# Point mutations in a minibinder against ribosomal silencing factor RsfS

Target, bacterial RsfS: MDTLEKLKIALKAALDKKAENPVIIDLKDLTTLADYFLIITVNSDVHGRTIADEIRKKLKEEGIVPLNIEGYDAANWILIDYGDLIVHIFKDEFRELYNLESLWMDAPRVEIADLLPEETGV

Starting binder, 80 residues: MSFPIAFFIRMLKNQIEIAKKSLKEDPEKATIGALNRAIEAREIVIKLADEDEELKEIRDSEEVKELMKKAKEVLEKKLQ

Predicted starting complex, target first:
């Protein structure tokens, strides 16, 4: 499956469960870690685990399983590693604390609206 | 401890390695962003080294120390 298709599925799954402030960082020309980071904010441990579960469920329906998951139990920062896509689910204070967005400030961002169905516009 | 340490170590090592390759091949082509990320990555290693033996090894590496010195020197030239 194309990486952008994985990204669209993950983003939709997160937004359906009320993920906040999504940011997508395009890493293709800057590192071999992944092609994209999807970074989202959640309001609680339970909310973060719910979003992680929904993303995993929707991608598993397409035959895609993660290489690794870290931080699921504590849920301050949940990381789901799909190889070419890495999903980061943060409680707000931890998103600010680790600030991956600053580390990758020079990387292109992908416009969220470009990945969503026209009628929903989220 | 309260964060994805395996990913964090992999990310930090990757940024250091990118800077190393760029500076070895052609310092002119090393970007300001890559040099800054490598320097920042090592600062994070220093902050967290007491929590993990692999981070201690990166902090204490003479090769990495020399690389940071070179990275800062090249970055300074680019900002003139």
């Amino acid at each position: 499956m194309d990486t952008l298709e994985k990204l669209k599925i993950a983003l939709k799954a997160a937004l359906d469960k009320k993920a906040e402030n999504p940011v997508i960082i395009d890493l293709k020309d800057l590192t071999t870690l992944a092609d994209y980071f999807l970074i989202i904010t959640v309001n609680s441990d339970v909310h973060g685990r719910t979003i992680a579960d929904e993303i995993r469920k929707k991608l598993k329906e397409e035959g895609i399983v993660p290489l690794n998951i870290e931080g699921y139990d504590a849920a301050n920062w949940i990381l789901i590693d799909y190889g070419d896509l890495i999903v980061h689910i943060f409680k707000d204070e931890f998103r600010e604390l680790y600030n991956l967005e600053s580390l990758w400030m020079d990387a292109p961002r992908v416009e969220i609206a470009d990945l969503l169905p026209e009628e929903t516009g989220v | 401890m309260s964060f994805p340490i395996a990913f964090f170590i992999r990310m930090l090592k990757n940024q250091i390695e990118i800077a190393k390759k760029s500076l070895k091949e052609d310092p002119e082509k090393a970007t300001i962003g890559a040099l800054n990320r490598a320097i920042e990555a090592r600062e994070i290693v220093i902050k967290l080294a007491d929590e993990d033996e692999e981070l201690k090894e990166i902090r204490d590496s003479e090769e990495v120390k020399e690389l940071m010195k070179k990275a800062k020197e090249v970055l300074e030239k680019k900002l003139q």

The site on RsfS spans a strand surface bearing Phe37, Trp77, Leu79, Ile86 and His88 and a helical region bearing Tyr98, Leu100, Leu103 and Trp104. Target loops add Leu30 to Leu33, Gly71 and Asp106 to this largely hydrophobic surface. The binder meets it mainly through its first two helices.

Every structure and outcome here is computed, and none has been confirmed by experiment. Each variant carries one binder mutation and is compared with the working design, the best up to that point.

(1) R37L, in the second helix, is predicted to be harmful. Binder Arg37 lies against target Leu103 and Trp104 and forms a salt bridge with target Asp106. Leucine is hydrophobic but cannot pair with a charge, which may explain the loss. The variant cannot be placed reliably on the target, so its contacts are unknown. Arg37 stays.

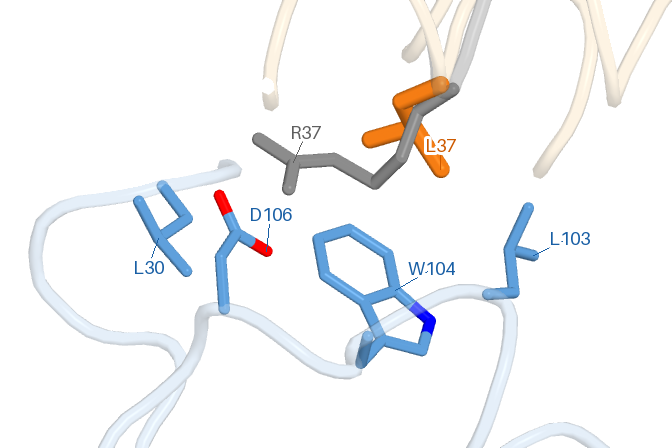
R37L laid onto the earlier design's pose, with the old side chain gray, the new one orange, and target Leu30, Leu103, Trp104 and Asp106 blue. These views use one predicted model apiece and draw its polar contacts as dashes; the text goes by what most predictions agree on, which may be fewer bonds.

(2) K29R, in a binder loop, leaves predicted binding about the same. Neither side chain makes a lasting contact with RsfS, and the positive charge is conserved, so the interface probably has little to respond to. The working design keeps Lys29.

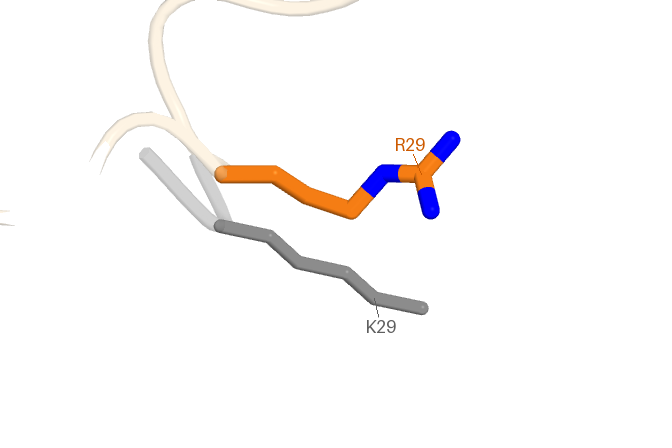
K29R, with no target residue near enough to be drawn.

(3) I18Y, in the first helix, is predicted to be harmless. Isoleucine rests against target Thr31, whereas the larger tyrosine finds no consistent partner. Contacts gained elsewhere, including binder Phe8 with target Leu100 and binder Met11 with target Phe37, may offset that loss. The mutation is not carried forward.

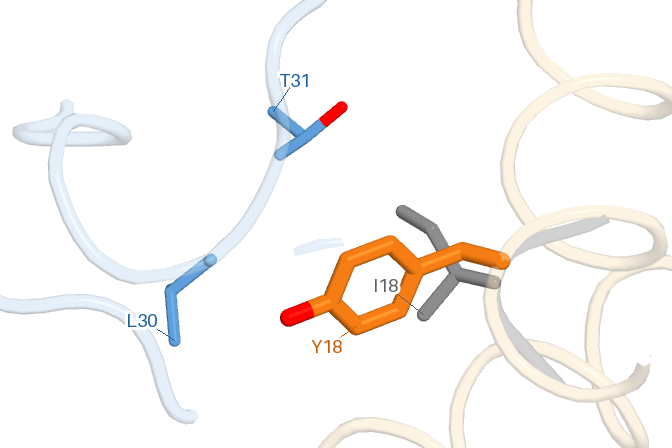
I18Y with target Leu30 and Thr31.

(4) S2Q, in the N-terminal loop, makes the binder neither more nor less likely to bind, by the model. Serine only grazes target Asn76, and the longer glutamine holds no contact, suggesting that neither side chain contributes much. Ser2 remains.

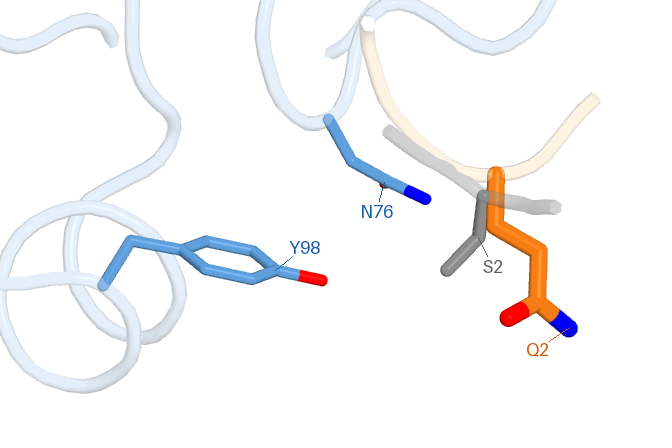
S2Q with target Asn76 and Tyr98.

(5) N36R, in the second helix, is predicted to boost binding. Asparagine has no stable partner, but arginine hydrogen-bonds to the backbone of target Ser102 and Leu103, lies against target Met105 and forms a salt bridge with target Asp106. Its length and charge appear to suit this edge of the site, outweighing the lost contacts of binder Met11 with target Leu100 and binder Glu40 with target Leu103. N36R enters the working design.

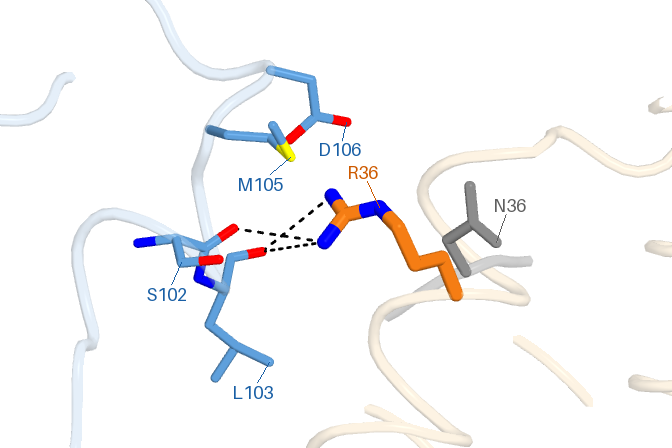
N36R with target Ser102, Leu103, Met105 and Asp106.

(6) F7I, in the first helix, is predicted to diminish binding. The phenylalanine ring spans target Phe37, Trp77, Leu79, Ile86 and His88, while isoleucine reaches only target Leu79 and Asp81. Among other shifts, binder Arg10 loses its salt bridge with target Asp81. The smaller, branched side chain probably covers the strand surface less well, and Phe7 is retained.

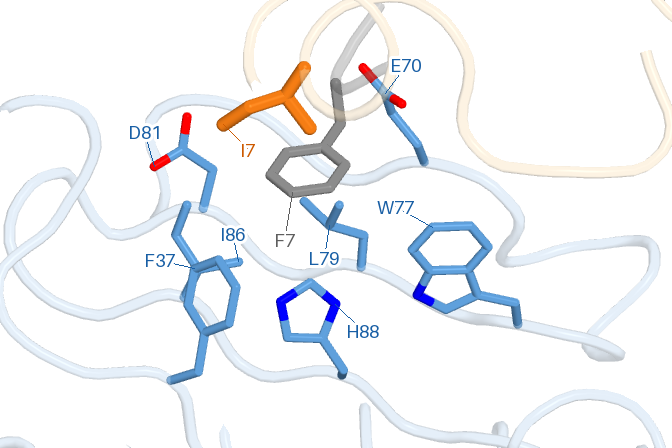
F7I with target Phe37, Glu70, Trp77, Leu79, Asp81, Ile86 and His88.

(7) With R37E, the binder is far less likely to bind, by the model. The mutation puts a negative charge where arginine pairs with target Asp106, plausibly turning attraction into repulsion. No dependable bound arrangement emerges against which to check this reading. Arg37 is kept.

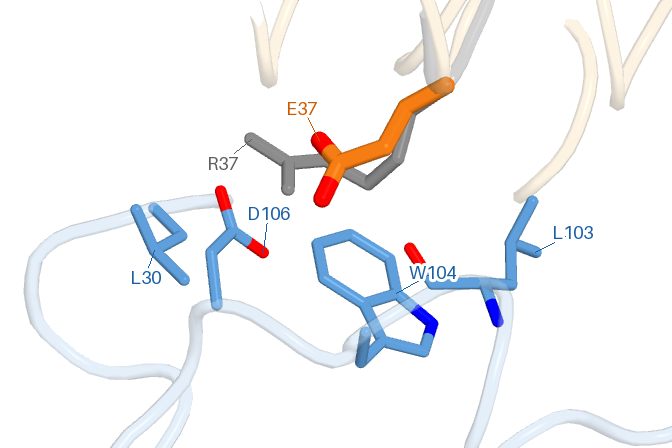
R37E laid onto the earlier design's pose, with target Leu30, Leu103, Trp104 and Asp106.

(8) R36K is harmful in the prediction. Lysine preserves the charge but holds none of arginine's contacts with target Ser102, Leu103, Met105 and Asp106, although some packing returns elsewhere. Charge alone therefore seems insufficient, and the position probably depends on the reach and multiple hydrogen-bond donors of the guanidinium group. Arg36 stays.

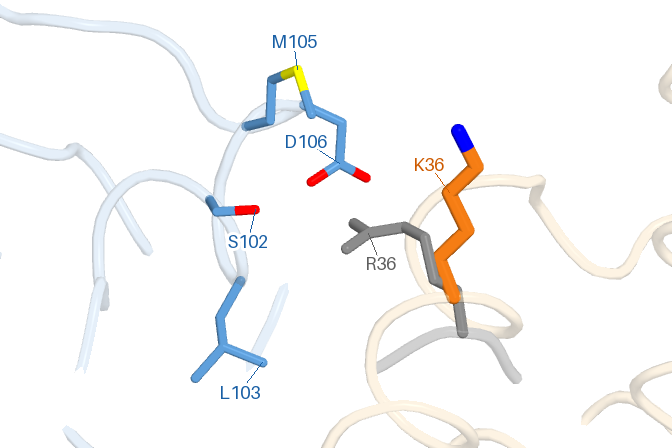
R36K with target Ser102, Leu103, Met105 and Asp106.

(9) E40S, in the second helix, diminishes predicted binding. In this working design, glutamate only brushes target Ser102 and Leu103, and serine brushes just the latter. Such marginal contacts do not explain the result. Glu40 is retained.

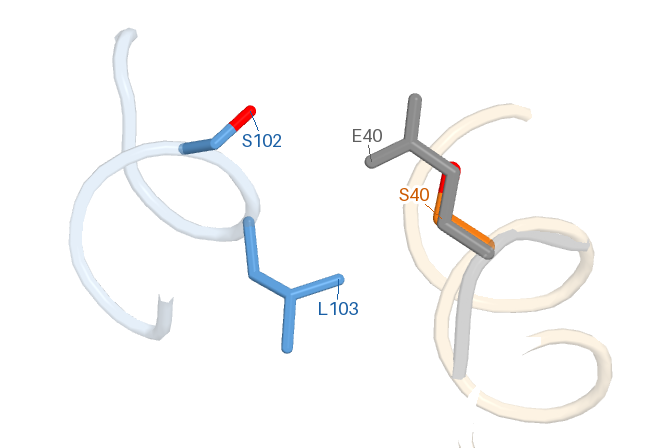
E40S with target Ser102 and Leu103.

(10) F3D, in the N-terminal loop, is predicted to be helpful. Neither residue engages the target closely: phenylalanine skims its Tyr98, and aspartate its Glu70 and Gly71. Nearby, binder Ser2 gains a backbone-to-backbone hydrogen bond with target Gly71, while binder Ala6 and Phe7 lose backbone hydrogen bonds to target Glu70. Binder Phe7 also leaves target Trp77, and binder Phe8 and Met11 reach target Leu100 and Phe37, respectively. The benefit may thus be indirect, arising from how the loop and first helix settle. F3D is carried forward.

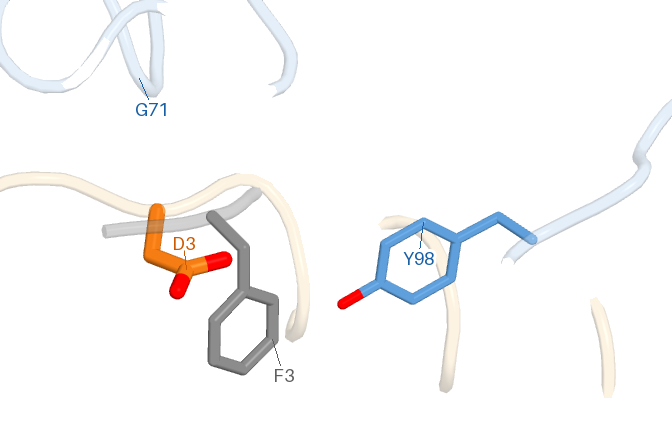
F3D with target Gly71 and Tyr98.

(11) N14E, in the first helix, gives a large boost to predicted binding. Asparagine hydrogen-bonds to target Thr31 and touches target Leu33. Glutamate lies against both Thr31 and Thr32 of the target, hydrogen-bonding to each and to the backbone of Thr32. Its extra length and two acceptor oxygens probably suit the hydroxyl and backbone donors of this loop. Binder Phe7 also gains contact with target Leu33. N14E joins the working design.

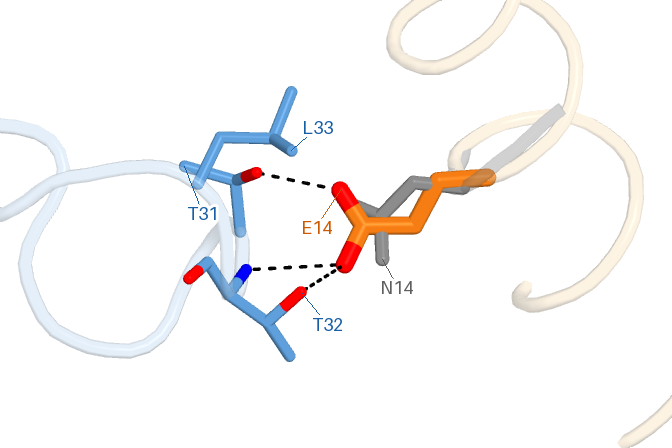
N14E with target Thr31, Thr32 and Leu33.

(12) E40K is harmless, according to the model. Glutamate now sits against target Ser102 and Leu103 and hydrogen-bonds to the serine, while lysine keeps the packing without the bond. Together with E40S, this suggests that length matters more here than charge, although the two mutations are made in different working designs. Glu40 remains.

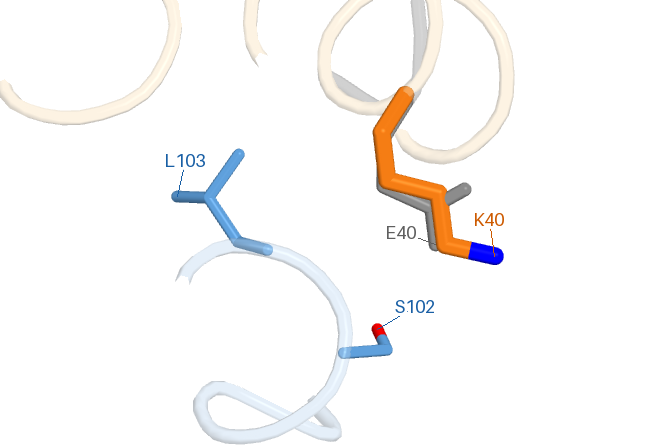
E40K with target Ser102 and Leu103.

(13) S2H has no appreciable effect on predicted binding. Serine and histidine make the same main-chain hydrogen bond with target Gly71. That bond uses no side-chain atoms, which likely explains the tolerance and fits the neutral result for glutamine. The mutation is not adopted.

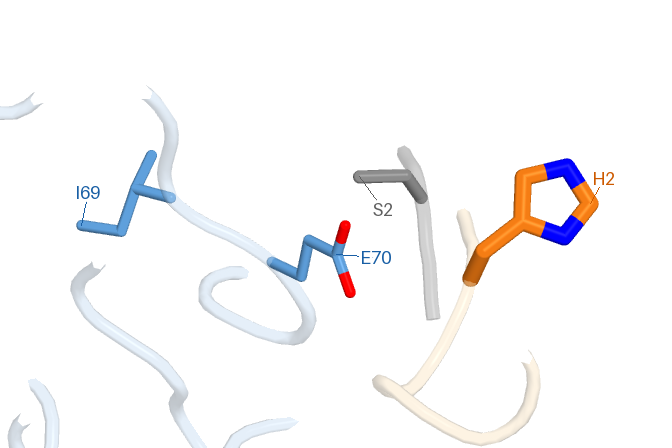
S2H with target Ile69 and Glu70.

(14) F7I, repeated with Asp3 and Glu14 now in the binder, is again predicted to be harmful. Phenylalanine contacts target Leu33, Phe37, Leu79, Ile86 and His88, of which isoleucine keeps only Leu79. The same outcome in two backgrounds supports the inference that this patch favors a broad ring. Phe7 stays.

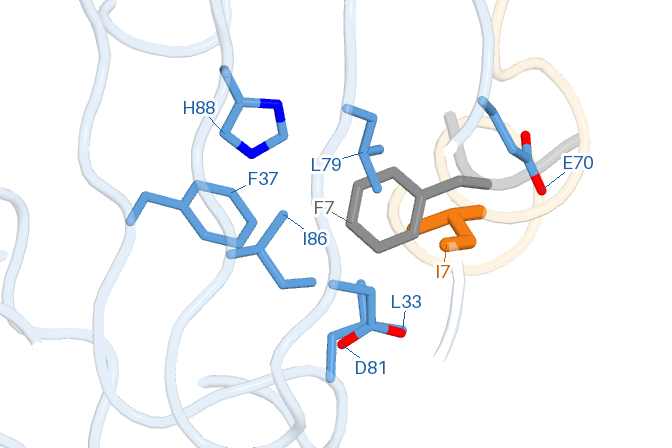
F7I with target Leu33, Phe37, Glu70, Leu79, Asp81, Ile86 and His88.

(15) R37V is predicted to diminish binding sharply. Valine still touches target Leu103 and Trp104, but the salt bridge with target Asp106 disappears, as do the contacts of binder Glu40 with target Ser102 and binder Met11 with target Leu100. Hydrophobic contact apparently cannot stand in for the charge pair. The working design is unchanged.

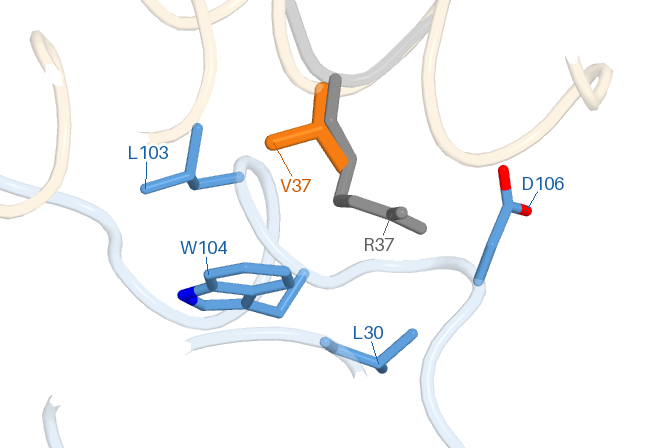
R37V with target Leu30, Leu103, Trp104 and Asp106.

(16) R37T leaves the binder much less likely to bind, by the model. Threonine keeps contact with target Leu103 and Trp104 and adds a hydrogen bond to the backbone of that leucine, while binder Ser2 loses its bond to target Gly71. Like leucine, glutamate and valine, threonine cannot form a salt bridge with target Asp106, which is the simplest inferred cause of all four losses. Arg37 is retained.

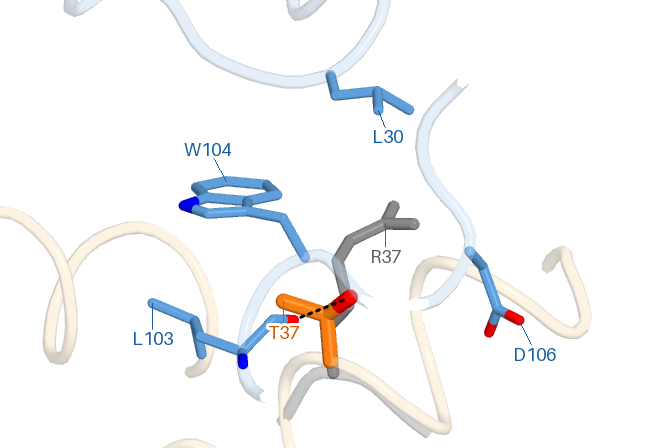
R37T with target Leu30, Leu103, Trp104 and Asp106.

(17) I44F, in the second helix, is predicted to be harmless. Isoleucine lies at the fringe of target Tyr98 and Leu103, and the larger ring settles against that tyrosine. Binder Glu40 gains a hydrogen bond to the backbone of target Leu103, but binder Leu48 loses contact with target Leu97, so the changes may cancel. Ile44 is kept.

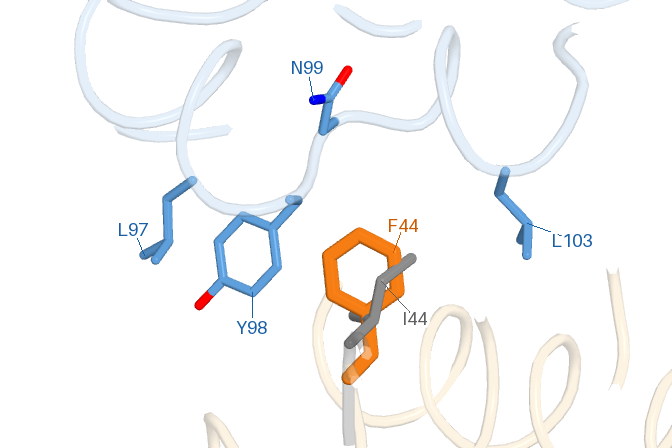
I44F with target Leu97, Tyr98, Asn99 and Leu103.

The best design of the series combines F3D, N14E and N36R and is, by the model, far more likely to bind than the starting sequence.

Final binder: MSDPIAFFIRMLKEQIEIAKKSLKEDPEKATIGALRRAIEAREIVIKLADEDEELKEIRDSEEVKELMKKAKEVLEKKLQ

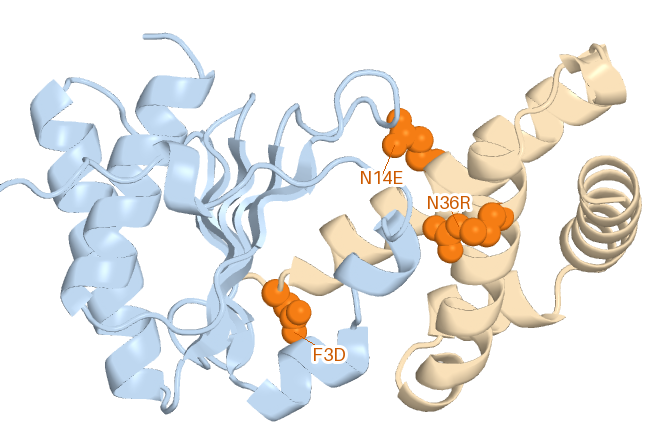
The final complex, with RsfS pale blue, the binder pale orange and the side chains changed by F3D, N14E and N36R as orange spheres.

The predictions favor a hydrophobic face on the binder's first helix, where Pro4, Phe7, Phe8 and Met11 cover the target's strands and adjoining helical region in a confidently modelled interface. Only position 7 of this group is varied, and there the aromatic ring is preferred to isoleucine.

Around that core, they favor glutamate at binder position 14, facing target Thr31 and Thr32, and arginine at 37, pairing with target Asp106. Arginine is also preferred at 36, although it is not among the steady contacts of the final model. Position 40 appears to need a long side chain of either charge, and aspartate is preferred to phenylalanine at 3, probably indirectly. Positions 2, 18, 29 and 44 accept the mutations tried without predicted gain. The changes to avoid are lysine at 36, serine at 40, isoleucine at 7 and, above all, loss of the arginine at 37.